Substitutions in a minibinder against a bacterial cytokinin riboside 5'-monophosphate phosphoribohydrolase

The site on this bacterial cytokinin riboside 5'-monophosphate phosphoribohydrolase posed a problem of mixed chemistry. Acidic and basic side chains lay among aromatic rings and a glycine-rich loop, so a binder had to cover nonpolar surface while compensating polar groups for the water they lost. All structures and binding outcomes described here came from computation rather than experiment.

Target sequence: MKKIVVFAGNDCLFEREKYYYSLALTTGRLLAENGFTVVSGGGPGLMNEVMRGAYQAGGKTIAVCLEVAGRKHTEFATEKYFYQSLPQRQGKLLSYADAFLSLPGGIGTLYEIAAVLALKRKKEINKDLPLILLSDYFQKFQNLLGFMREEGFINNDLLNYYQIALNSQKAVDLLKKYFSSI

Starting 65-residue minibinder: MTKEELEKMSDKELDDLYISRAMTFEYKLERYKAGESLYKSGSFIAAYSQLLLDIKEVKADRAKQ

Computed backbone of the complex, before any changes:
């Protein structure tokens, strides 16, 4: 069963929760309904909603958690794993991936996206492994990468290491297309 | 989320929603207490409190039927 590592924000602006939480919940449901295992860091907010969506659809869900005193982890995991250090936990999280999908989020989400891009650039992972950035939220991120290219900090190849999907169904369709072609 | 929308959900769906929103509420409250700028207004407190209460009320009303 193919494992999709999902990055997502821990929270968002309260007035935007209807959009972002619905997006996350729907994405989790569609991934599970299409036979994918959802893997996440087990945090709150959008991250928890994607896990809940997959869990409620009867899917396998894996939480790769950082052990922090007093910190709660998702209750929507069929399997949980705990790590004591952030570098170890992040390495294990990424190692699960047959593909990556990012929901909107903050700097921690950007860090995880940047890590995947860097690993592809260094040929530490297959550059053709999907990295799907879900929502028009990521148009500004793409603009920033475009500017980095204009200033010579990255090459054109890096701009091909991800795809933007505007909705959950499209994101899942891209994953299905990839896995049916290999 | 309206009470009418909650009344359409199964008991299991309501339990899972409660768990999810309670986790988010605790996360937001920690940030509010810490004075983080996104949470300083406390605007979420009334809405989350009401949502969690509404879920319990829908389940309690079903138990009476």
């Amino acid at each position: 069963m193919k494992k999709i590592v999902v990055f997502a924000g821990n929270d968002c602006l309260f007035e935007r929760e209807k959009y972002y939480y619905s997006l996350a919940l729907t994405t989790g449901r569609l991934l599970a309904e299409n036979g994918f295992t959802v893997v996440s860091g087990g945090g709150p907010g959008l991250m928890n909603e994607v896990m809940r969506g997959a869990y409620q659809a009867g899917g396998k869900t894996i939480a790769v958690c950082l052990e922090v005193a007093g910190r709660k982890h998702t209750e929507f995991a069929t399997e949980k794993y705990f790590y004591q250090s952030l570098p170890q936990r992040q390495g294990k999280l990424l190692s699960y991936a047959d593909a990556f999908l990012s929901l909107p989020g903050g700097i921690g989400t950007l860090y995880e996206i940047a890590a995947v891009l860097a690993l592809k650039r260094k040929k530490e992972i297959n550059k053709d492994l999907p990295l799907i950035l879900l929502s028009d939220y990521f148009q500004k991120f793409q603009n920033l990468l475009g500017f980095m290219r204009e200033e010579g900090f990255i090459n054109n190849d890096l701009l091909n290491y991800y795809q933007i999907a505007l909705n959950s169904q499209k994101a899942v369709d891209l994953l299905k297309k990839y896995f049916s072609s290999i | 989320m309206t009470k009418e929308e909650l009344e359409k959900m199964s008991d299991k769906e309501l339990d899972d929603l409660y768990i999810s929103r309670a986790m988010t509420f605790e996360y937001k409250l920690e940030r509010y207490k810490a004075g983080e700028s996104l949470y300083k207004s406390g605007s979420f407190i009334a809405a989350y409190s009401q949502l969690l209460l509404d879920i319990k009320e829908v389940k309690a009303d079903r138990a009476k039927q």

Each mutant was made from, and compared with, the best design so far, called the template. Substitutions always refer to the binder.

Mutant 1. L38N/S43K improved predicted binding. Both positions lay in a binder loop. L38 had only grazed target L13, and N38 kept no steady contact, whereas K43 formed a salt bridge with target E15 where serine had found no partner. The new charge pair was the likeliest source of the gain, though neither substitution was tested alone. Binder R31 also lost its unfavorable proximity to target R71. This mutant became the template.

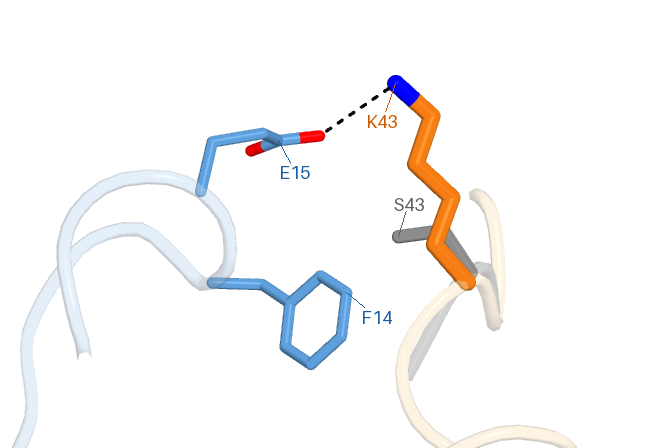
S43K beside target F14 and E15, with the old side chain in gray, the new one in orange and target residues in blue. These views use one predicted model apiece and draw its polar contacts as dashes; some don't hold up in repeat predictions, and the text doesn't count them.

Mutant 2. With L17S/Y48F, predicted binding was greatly reduced. Position 17, in helix 2, only brushed target R52 as either residue. In helix 3, F48 still lay against target F14 and E17 but lacked the hydroxyl that had hydrogen-bonded to E17. Binder R21 also switched its salt bridge from target E49 to E17. The lost hydrogen bond may have mattered, but the two substitutions could not be separated.

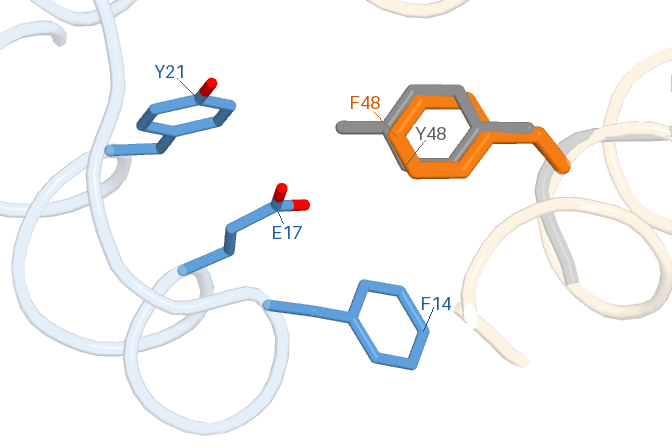
Y48F with target F14, E17 and Y21.

Mutant 3. I19T left predicted binding essentially unchanged. Threonine rested against target E75 and F76 just as isoleucine had, suggesting that a smaller β-branched side chain sufficed at this helix 2 position. The template kept I19.

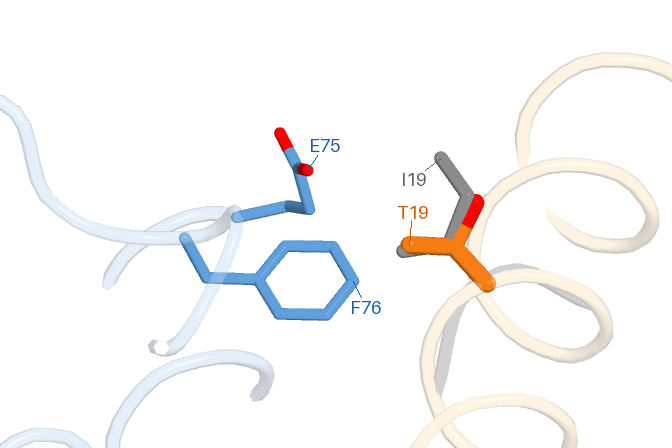
I19T next to target E75 and F76.

Mutant 4. Predicted binding was sharply reduced by M23V/K43R. From helix 2, M23 had reached across target G43, P44, H73 and T74, while the shorter valine only skimmed P44. R43 preserved the salt bridge to target E15. The loss of methionine's long, flexible side chain was therefore the more plausible cause.

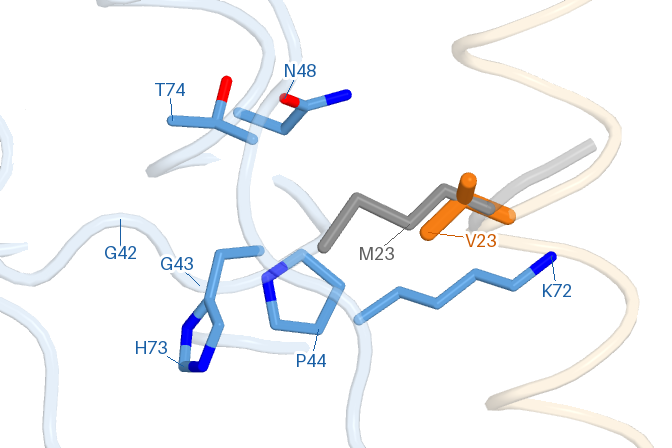
M23V among target G43, P44, H73, T74 and their neighbors.

Mutant 5. K28F strongly reduced predicted binding. The helix 2 lysine had formed salt bridges with target D11 and E17. Phenylalanine made only glancing contact with D11, and binder Y39 lost its hydrogen bond to that residue. This acidic patch appeared to need a positive partner, which a neutral ring could not supply.

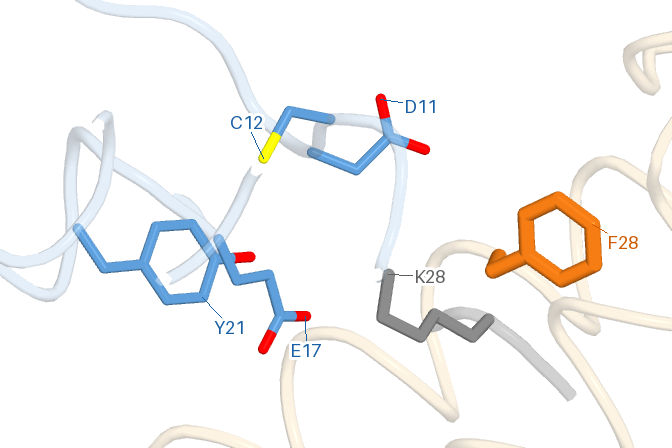
K28F with target D11, C12, E17 and Y21.

Mutant 6. For Y39F, predicted binding was reduced. Removing the hydroxyl from this loop residue ended its hydrogen bond to target D11, and the ring settled against target L13 and F14. Neither that packing nor a new salt bridge from binder R31 to D11 seemed to repay the loss.

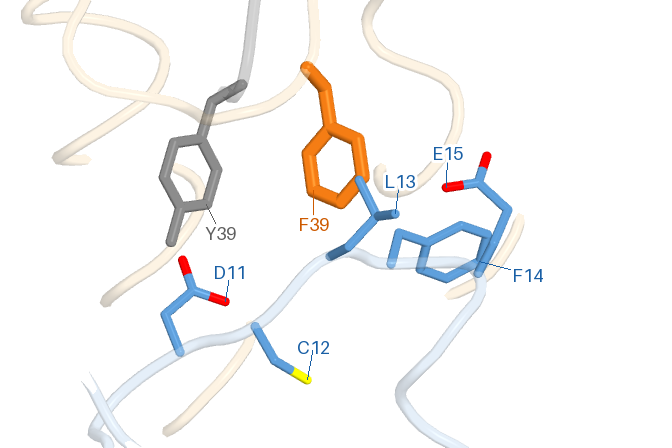
Y39F alongside target residues D11 to E15.

Mutant 7. K28G/A47I greatly reduced predicted binding. Glycine gave up the salt bridges to target D11 and E17, and it generally destabilizes helices. In helix 3, I47 contacted target F14 as alanine had. Its effect was not isolated, but the result agreed with K28F in pointing to the missing charge.

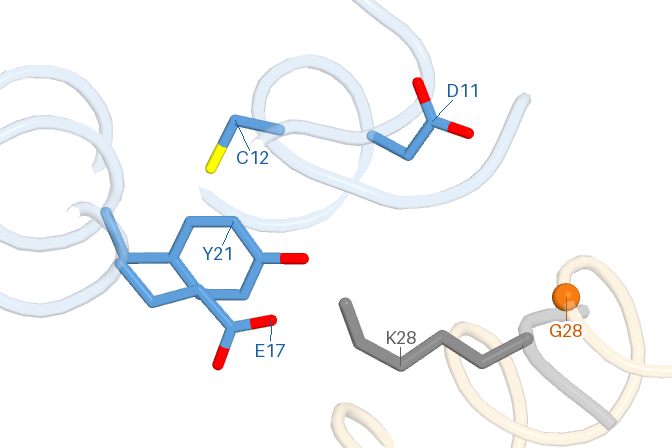
K28G near target D11, C12, E17 and Y21.

Mutant 8. In S20Q/E26Y, predicted binding was markedly reduced. Both positions sat in helix 2. S20 had hydrogen-bonded to target N48 and E49; the longer glutamine bonded instead to the target G45 backbone and pressed against N48, E49, R52 and F76. Y26 stayed against target K72 but could not keep glutamate's salt bridge. Extra bulk at 20, lost charge at 26, or both could have been responsible.

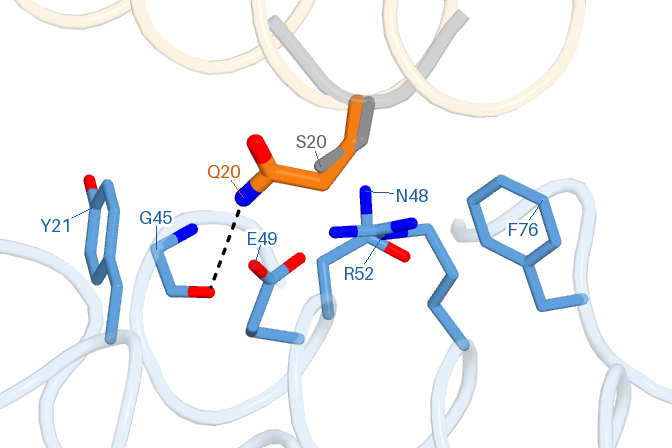
S20Q surrounded by target G45, N48, E49, R52 and F76.

Mutant 9. I19F/R21Q reduced predicted binding by a wide margin. F19 added target T74 to the existing contacts with E75 and F76. Nearby on helix 2, R21 had lain against target Y21 and paired with E49, whereas Q21 had no lasting contact. Losing arginine's interactions offered the simpler explanation, although a poor fit of the larger ring remained possible.

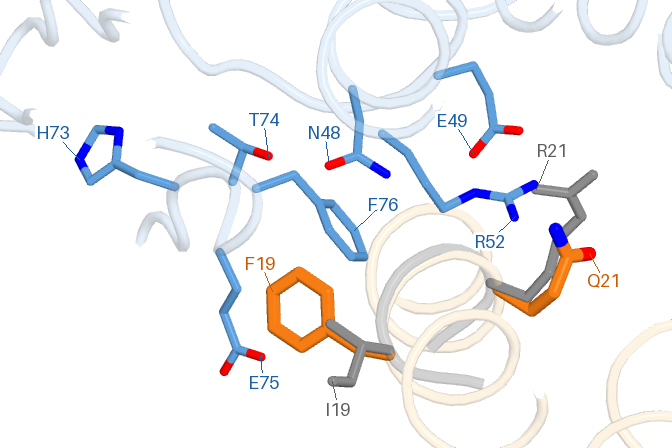
I19F/R21Q with target E49, R52, T74, E75 and F76.

Mutant 10. Predicted binding was greatly reduced with D16E/F44Y. In helix 2, E16 retained the hydrogen bond to target Q56 and the packing against Q56 and F76. In helix 3, Y44 stayed on target F14 and added a hydrogen bond to E15. Binder S20 lost its bond to target N48, but the contacts did not readily explain so large a drop.

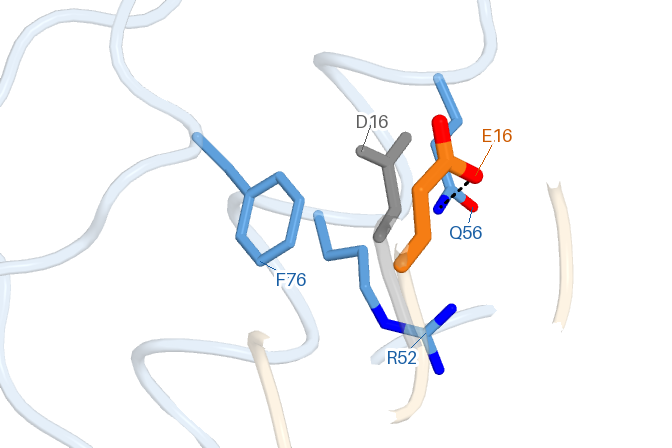
D16E beside target R52, Q56 and F76.

Mutant 11. D16W/I19H reduced predicted binding. Tryptophan still covered target Q56 and F76 but lost aspartate's hydrogen bond to Q56. Histidine gained a hydrogen bond to target E75 while giving up contact with F76. Either loss might have outweighed the new bond.

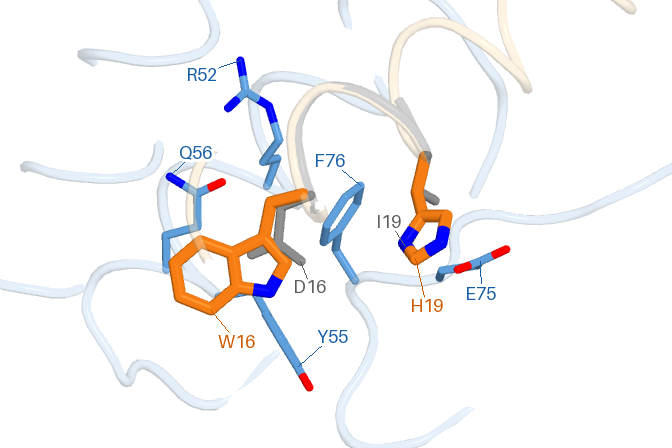
D16W/I19H with target Q56, E75, F76 and nearby residues.

Mutant 12. With S20A/S49K, predicted binding was improved. Alanine kept the contact with target F76 while shedding serine's hydrogen bonds to target N48 and E49. Binder position 49, in helix 3, had no steady contact before or after, so the contacts left the gain unexplained. Alanine's helix preference or lysine's charge near an acidic target might have helped. Both substitutions entered the template.

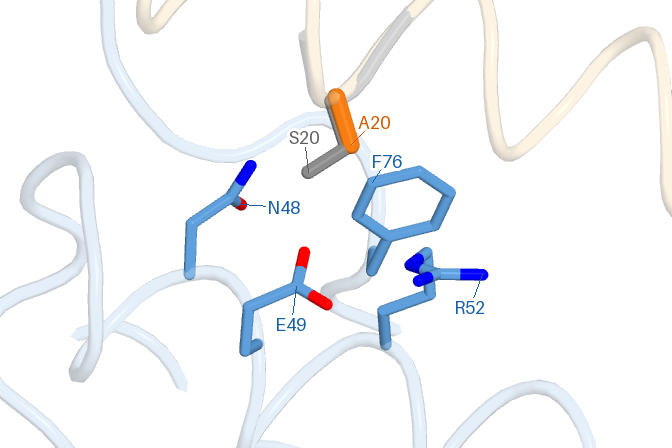
S20A facing target N48, E49, R52 and F76.

Mutant 13. T24Q improved predicted binding. From helix 2, threonine had scarcely reached target D11, Y21 and G45. Glutamine hydrogen-bonded to D11 and to the backbone of target N10 and G45, and it lay against Y21. Its longer reach and an amide able to both donate and accept hydrogen bonds probably suited these loops. Q24 was carried forward.

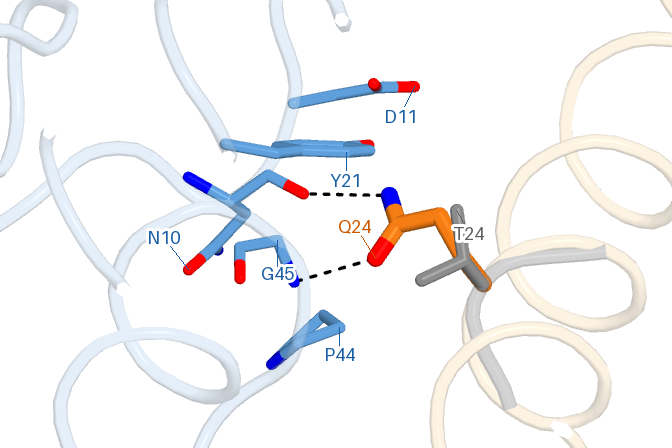
T24Q among target N10, D11, Y21, P44 and G45.

Mutant 14. Predicted binding was reduced by I19E/K28R. E19 lost isoleucine's packing and placed a negative charge near target E75. R28 kept the salt bridges to target D11 and E17 and added hydrogen bonds to target Y21 and the C12 backbone, while binder K43 lost its hold on target F14 and E15. Repulsion at 19 or the altered loop contacts could have explained the result, leaving arginine's own effect unknown.

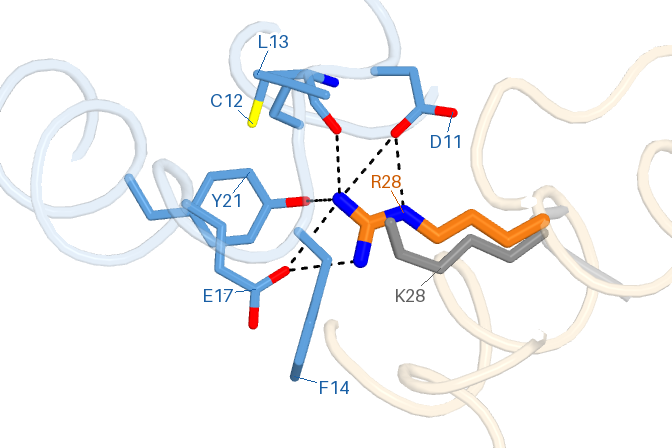
K28R with target D11, C12, F14, E17 and Y21.

Mutant 15. L17D reduced predicted binding. Aspartate formed a salt bridge with target R52, which leucine had only brushed, and binder K43 stopped packing against target F14. The contacts gave no clear cause. Aspartate, like the serine tried earlier, favors helices less than leucine does, a cost that the new charge pair may not have covered.

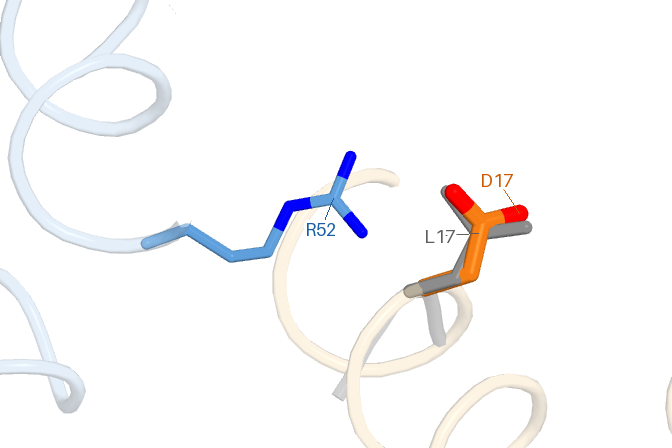
L17D opposite target R52.

The best design was mutant 13, which carried S20A/T24Q/L38N/S43K/S49K. Its predicted binding was greatly improved over the start, and its interface was modelled with confidence.

Final sequence: MTKEELEKMSDKELDDLYIARAMQFEYKLERYKAGESNYKSGKFIAAYKQLLLDIKEVKADRAKQ

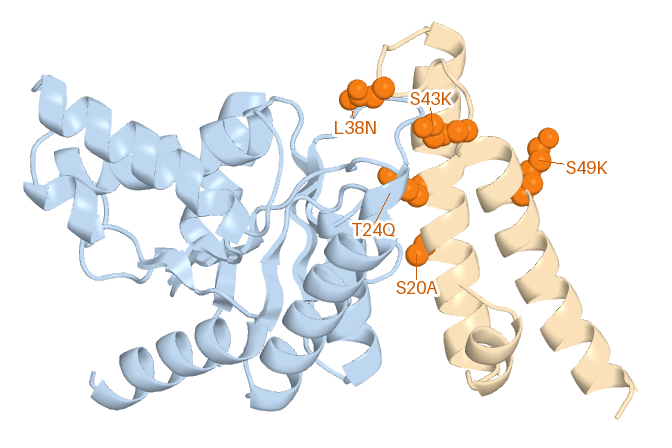
The whole final complex, with the target in pale blue, the binder in pale orange and side chains that differ from the start as orange spheres.

The predictions favored a binder whose helix 2 carried most of the interface. Single substitutions gave the clearest support to lysine at 28 for target D11 and E17, glutamine at 24 for the target's loop backbone and, in the binder loop, tyrosine at 39 for D11. Paired substitutions suggested, less firmly, a long nonpolar methionine at 23 against target P44, H73 and T74, and a small residue at 20 beside target F76. They were also consistent with keeping binder D16, R21, E26, K43 and Y48 as polar partners for target Q56, E49, K72, E15 and E17, respectively. Isoleucine or threonine served at 19, and binder F44 and A47 covered target F14.

The predictions disfavored removing the charge or hydroxyl that met target D11, and replacing leucine at 17 with aspartate. More tentatively, they disfavored shortening residue 23 or placing an acid beside target E75. An added salt bridge or hydrogen bond did not by itself ensure improved predicted binding.